Biochemist: The target is the serine/threonine-protein kinase BtrW: MPQMIAERSWRFPNRMPALTKVVREVSAWMDELPFSNRAKYSATLTVEEMGSNIVKYAYDDSDEHEIHLHMVANQDVVEITFEDDGHPFDPTQQPPPDMEKIVAAPKSGGLGIELVRRISEKMHYFRQNNRNRLTVAIRRLEAHDTQLLAFT

The starting nanobody is: EVQLVESGGGLVQPGGSLRLSCAASGRTFPIFLVAWYRQAPGKGRELVAGIFIGDDINYADSVKGRFTISRDNAKNTLYLQMNSLRPEDTAVYYCAALVFNIGFDDDDDFGLKLYWGQGTLVTVSS

Structural biologist: Every structure and binding outcome here is predicted rather than measured.

Biochemist: Numbering sequentially along each chain, the first mutant changes the binder's F to S at position 29 in CDR1 and L to I at 112 in CDR3. F29 touches target Y41; L112 touches target L45, E49, S108 and L115. Upgrade or downgrade?

Structural biologist: Neither; a sideways move in predicted binding. S29 only grazes Y41, and I112 grazes S108. Binder F100 gains a backbone hydrogen bond to Y41, which may compensate. The starting design remains the running best.

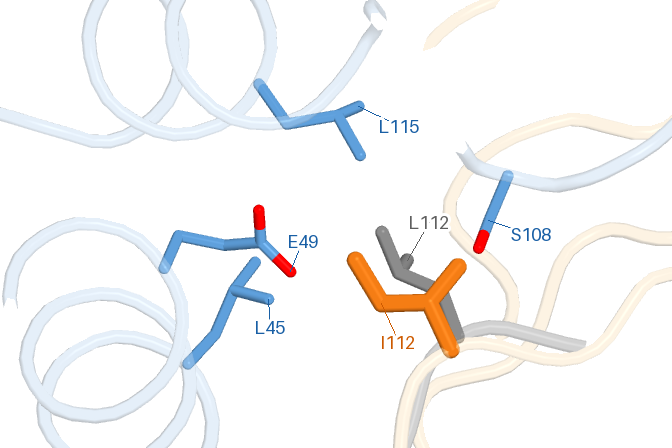
L to I at 112, with the old side chain gray, the new one orange, and target L45, E49, S108 and L115 blue. These views use one predicted model apiece and draw its polar contacts as dashes; a bond that most other predictions lack is treated as absent in the text.

Biochemist: Take I to W at 53 in CDR2 and F to N at 100 in CDR3. I53 meets target R118, and F100 meets target T44 and L45. I claim this beats the running best. Agree?

Structural biologist: Disagree; it is predicted to bind worse. No reliable placement emerges, so contacts cannot explain why.

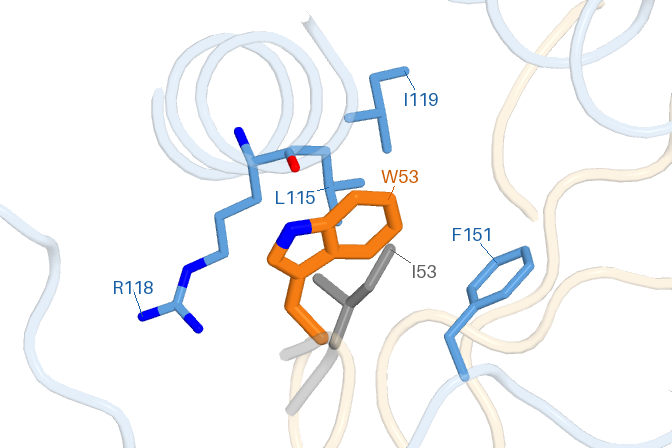
W replacing I at 53, laid onto the earlier pose near target L115, R118 and I119.

Biochemist: Binder P30 rests against target Y41, and binder N58 against target M99. What do P to I at 30 and N to D at 58 do to the interaction?

Structural biologist: Nothing notable; the predicted interaction holds. I30 reaches target Y41, S42, L45 and L148, while D58 leaves M99 and skims target E100. Added packing may offset the approach of like charges. Neither mutation is kept.

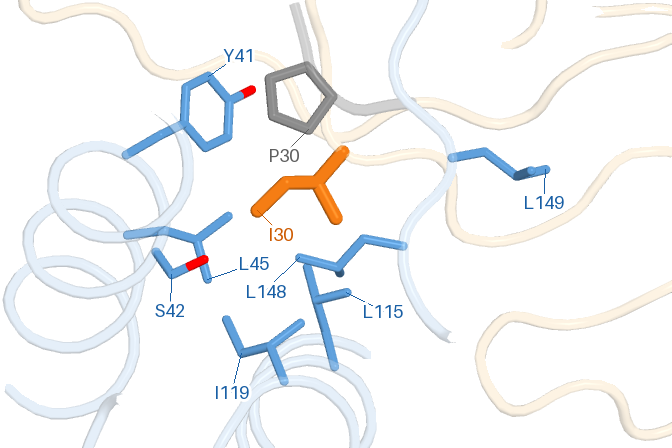
P to I at 30, with target Y41, S42, L45 and L148.

Biochemist: Now I to N at 31, which touches target A150, plus L to I at 112, beside target L45, E49, S108 and L115. Upgrade or downgrade?

Structural biologist: Neither, by prediction, so the running best stands. The binder shifts, N31 has no stable partner, and I112 keeps S108 and L115. New contacts with target P106 and T20 may balance the losses.

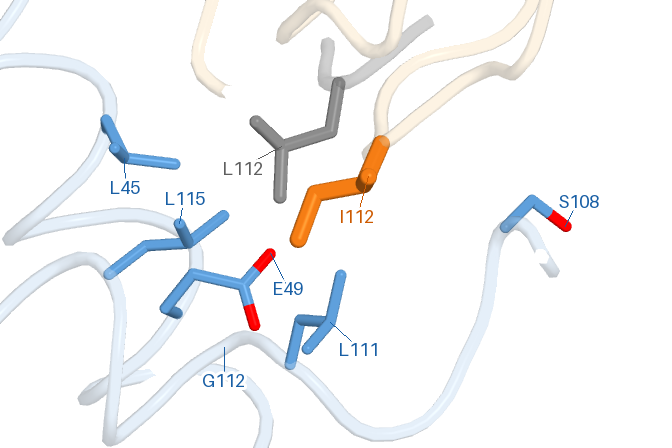
L to I at 112, with target L45, E49, S108 and L115.

Biochemist: Consider F to Y at 32 and I to V at 53. F32 lies against target L45, L115 and I119; I53 touches target R118 and makes a backbone hydrogen bond with it. Suppose I call this a better binder?

Structural biologist: Agreed; predicted binding is far better, and this becomes the running best. Both residues keep those contacts, and binder F110 gains target T20, which hardly explains so large a gain. Tyrosine's hydroxyl may suit the hydrophobic patch's edge, or valine may fit more easily, but their effects aren't separated.

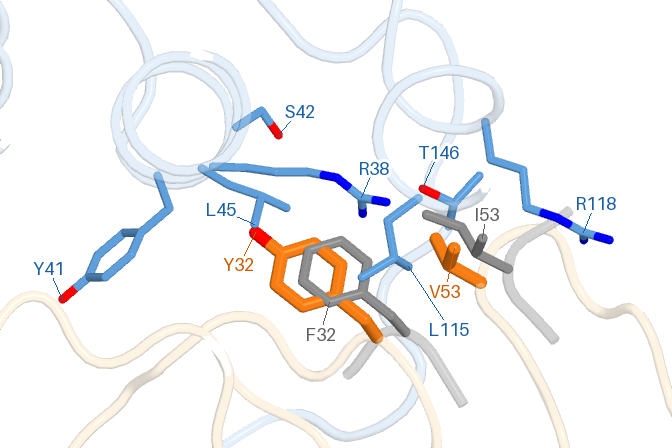
F to Y at 32 and I to V at 53, with target L45, L115 and R118.

Biochemist: On that background, say what P to E at 30 and F to Q at 52 do. P30 touches target Y41; F52, in CDR2, spans target M99, L111, E114, L115 and R118.

Structural biologist: They loosen the modelled interaction, and the pose moves. E30 keeps Y41 and forms a salt bridge with target R38, but Q52 retains only M99. Polar glutamine probably covers this largely nonpolar surface poorly.

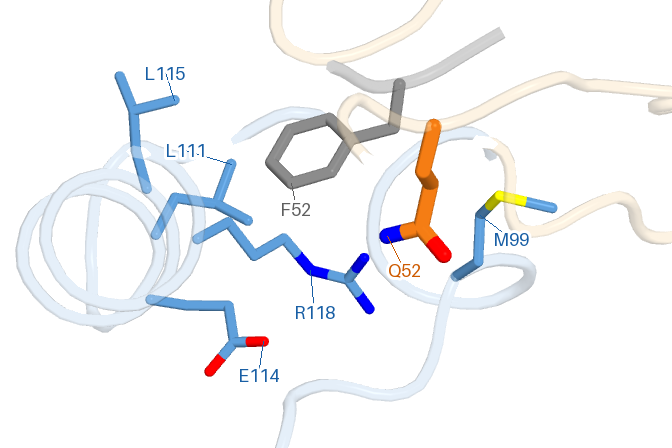
F to Q at 52, with target M99, L111, E114, L115 and R118.

Biochemist: What about P to S at 30, beside target Y41, with Y back to F at 32, against target L45, L115 and I119? Upgrade or downgrade?

Structural biologist: A large predicted downgrade. S30 still meets Y41, but F32 loses I119, and binder F29 loses Y41. That suggests the tyrosine hydroxyl matters, although losing proline's rigidity could also unsettle CDR1.

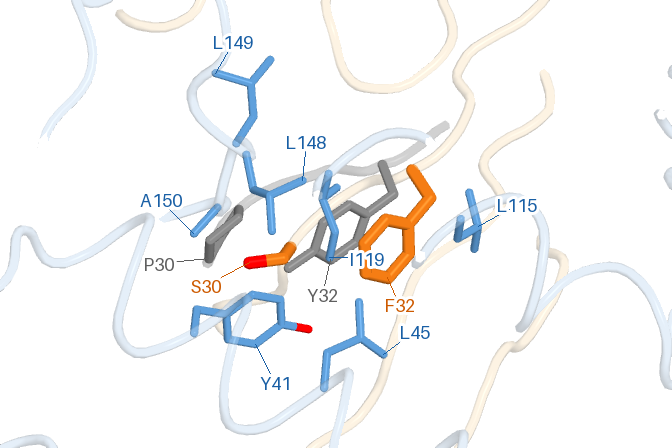
Y to F at 32 and P to S at 30, with target Y41, L45, L115 and I119.

Biochemist: Pair F to Q at 52 with V to Y at 53. Both old residues touch target R118, and F52 also covers M99, L111, E114 and L115. My claim is better binding. Agree?

Structural biologist: Disagree; it is predicted to bind far worse. Q52 keeps M99 and R118, and Y53 meets target R118 and I119, while binder D56 stops packing against R118. Lost hydrophobic coverage and crowding near the arginine are plausible causes.

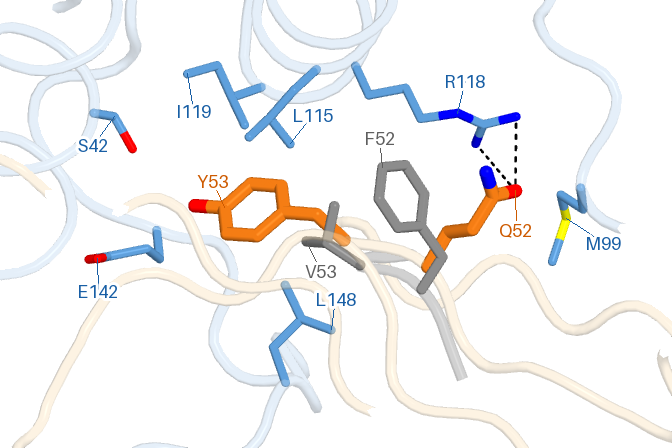
F to Q at 52 and V to Y at 53, with target M99, L115, R118 and I119.

Biochemist: Tell me what P to S at 30 and V to L at 53 do. The old residues contact target Y41 and R118, respectively.

Structural biologist: They loosen the predicted interaction. Both partners remain, but L53 lacks the backbone hydrogen bond to R118, and binder F110 loses target R24. Valine and isoleucine branch close to the backbone and may position it better than leucine, though serine could share the blame.

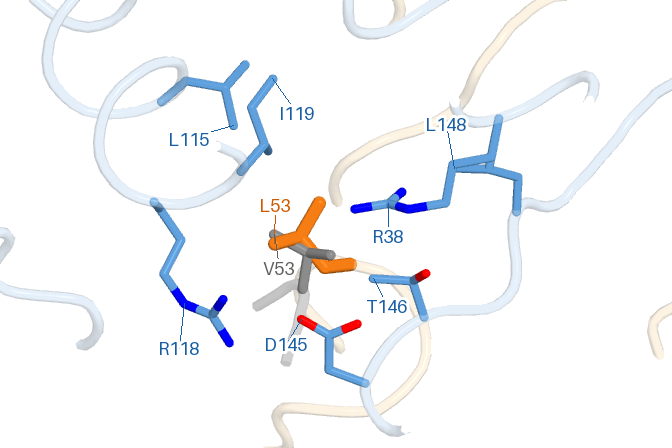
V to L at 53, with target L115, R118 and I119.

Biochemist: Next come F to I at 52 and F to P at 110 in CDR3. F52 covers target M99, L111, E114, L115 and R118; F110 touches target T20, V23 and R24. Upgrade or downgrade?

Structural biologist: A predicted upgrade, and both mutations join the running best. I52 keeps L115 and R118, P110 keeps T20 and V23, and binder P30 gains target R38. Narrower coverage can evidently suffice: isoleucine may preserve the useful hydrophobic contact while proline stiffens the loop.

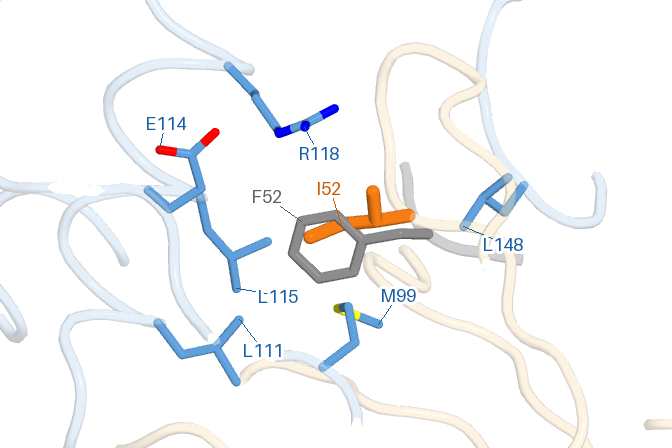
F to I at 52, with target M99, L111, E114, L115 and R118.

Biochemist: From there, take F to Y at 29 and I to Y at 31. F29 touches target Y41, and I31 now touches target L149 and F151. I say it binds better. Do you agree?

Structural biologist: No; computed binding is far worse. Y29 leaves Y41 and only brushes target L148 and A150, while Y31 adds A150. The binder shifts, with Y32 losing target I119 and I52 losing target L115. Extra bulk near the target's tail may displace the central contacts.

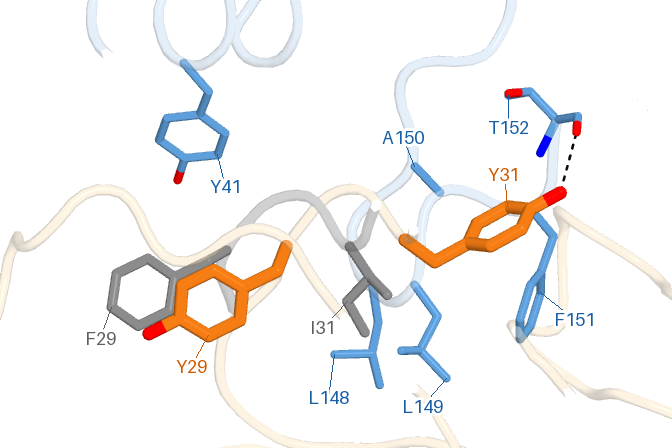
I to Y at 31 and F to Y at 29, with target Y41, L149, A150 and F151.

Biochemist: What do P to G at 30 and Y to F at 32 do? P30 meets target R38 and Y41; Y32 meets target L45, L115 and I119.

Structural biologist: They loosen the modelled interaction. G30 scarcely reaches Y41, and in the altered pose F32 lies against target M99, L111, E114 and L115. Binder I52 loses L115 and R118. A more flexible loop lacking the hydroxyl may let the ring wander.

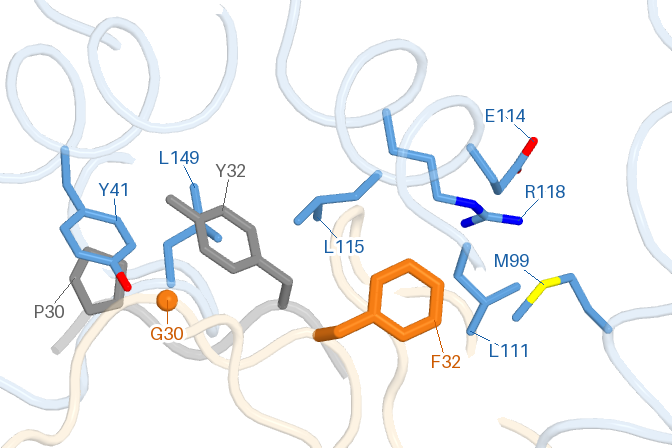
Y to F at 32 and P to G at 30, with target Y41, M99, L111, E114 and L115.

Biochemist: Try P to D at 30, beside target R38 and Y41, with G to K at 111, a CDR3 residue without a consistent target partner. Upgrade or downgrade?

Structural biologist: A large downgrade in predicted binding. D30 keeps only Y41; K111 forms a salt bridge with target E48 and touches S108. The pose changes, with binder Y32 losing target L45, and binder T28 and I31 losing target F151. The charge pair apparently cannot repay the disturbed packing.

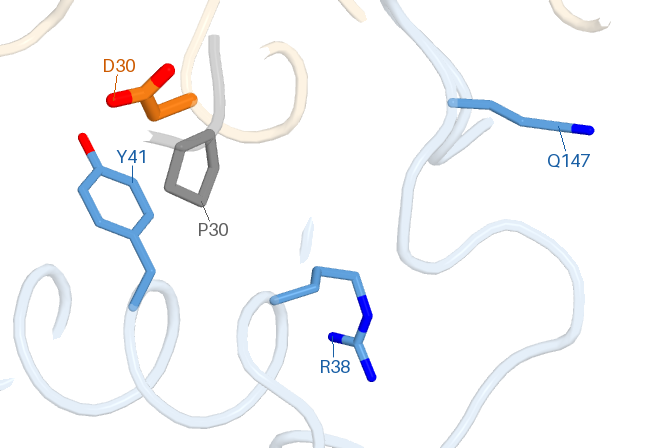
P to D at 30, with target R38, Y41 and Q147.

Biochemist: Consider F to S at 29 and L to N at 33. F29 contacts target Y41, while L33 only skims target I102 and L148. I claim an improvement. Agree?

Structural biologist: Disagree; it is predicted to bind far worse. S29 still meets Y41, and N33 grazes target I102 and L115. However, binder I52 loses L115, and binder I51 and R71 lose L148. Serine at 29 is tolerated in an earlier pairing, so L33 may support the loops, though the backgrounds differ.

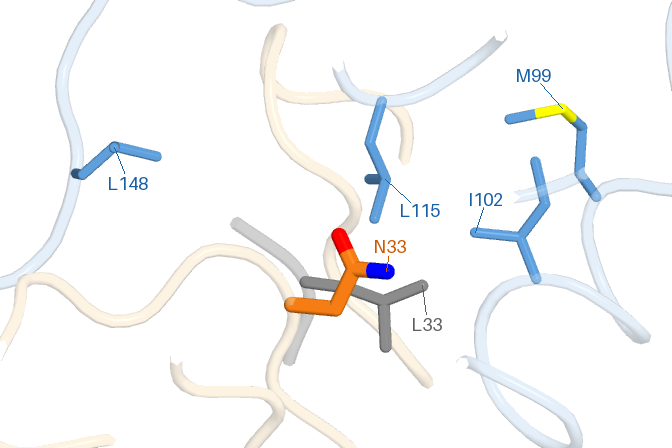
L to N at 33, with target M99, I102, L115 and L148.

Biochemist: Say what Y to I at 32 and F to W at 100 do. Y32 contacts target L45, L115 and I119; F100 contacts target T44, L45 and E48.

Structural biologist: They greatly loosen the predicted interaction. I32 retains only L115. W100 gains a hydrogen bond to E48 but loses T44, and the binder shifts. Isoleucine probably cannot span the patch as a ring does, and tryptophan may be too bulky.

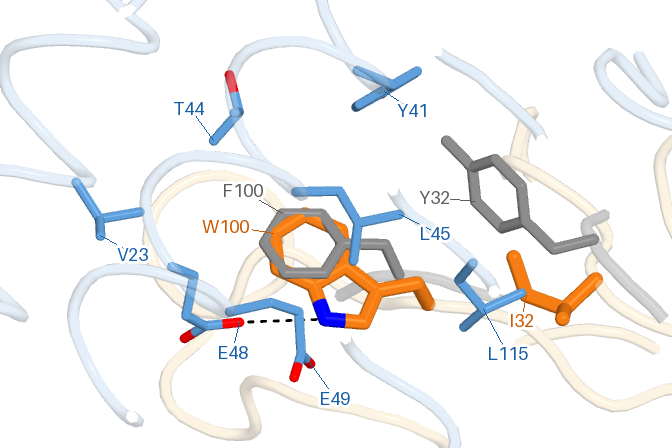
F to W at 100 and Y to I at 32, with target T44, L45, E48 and L115.

Biochemist: Which design comes out best overall?

Structural biologist: The one carrying F to Y at 32, F to I at 52, I to V at 53 and F to P at 110. It is predicted to bind far better than the start, with moderate confidence in its interface: EVQLVESGGGLVQPGGSLRLSCAASGRTFPIYLVAWYRQAPGKGRELVAGIIVGDDINYADSVKGRFTISRDNAKNTLYLQMNSLRPEDTAVYYCAALVFNIGFDDDDDPGLKLYWGQGTLVTVSS

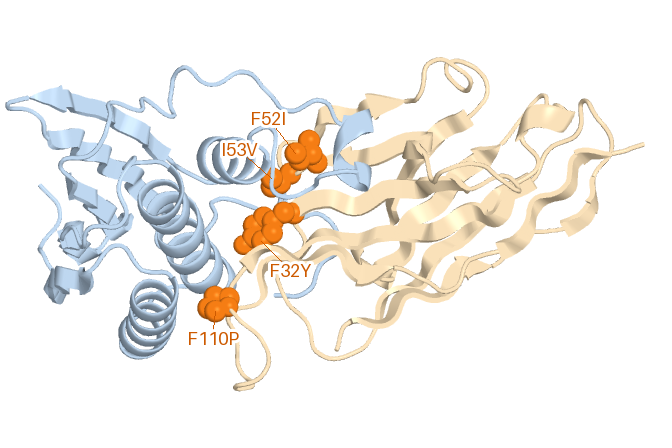
The whole final complex, with the target pale blue, the binder pale orange and the changed side chains as orange spheres.

Biochemist: So what does this target want from a binder?

Structural biologist: The mutations come in pairs, so individual preferences are inferences. The predictions favor tyrosine at 32 against target L45, L115 and I119, a hydrophobic residue such as isoleucine at 52, and small, branched valine at 53. Target R118 takes a backbone hydrogen bond from V53 and a salt bridge from binder D56.

Around that center, the favored design has proline at 30 against target R38 and Y41, isoleucine at 31 against target L149 and F151, phenylalanine at 100 against target T44, L45 and E48, and proline at 110 against target T20 and V23.

The predictions disfavor mutants with polar residues at 33 or 52, larger rings at 53 or 100, tyrosines at both 29 and 31, or glycine, serine or an acid at 30. They favor preserving the hydrophobic fit over adding salt bridges or hydrogen bonds at its expense.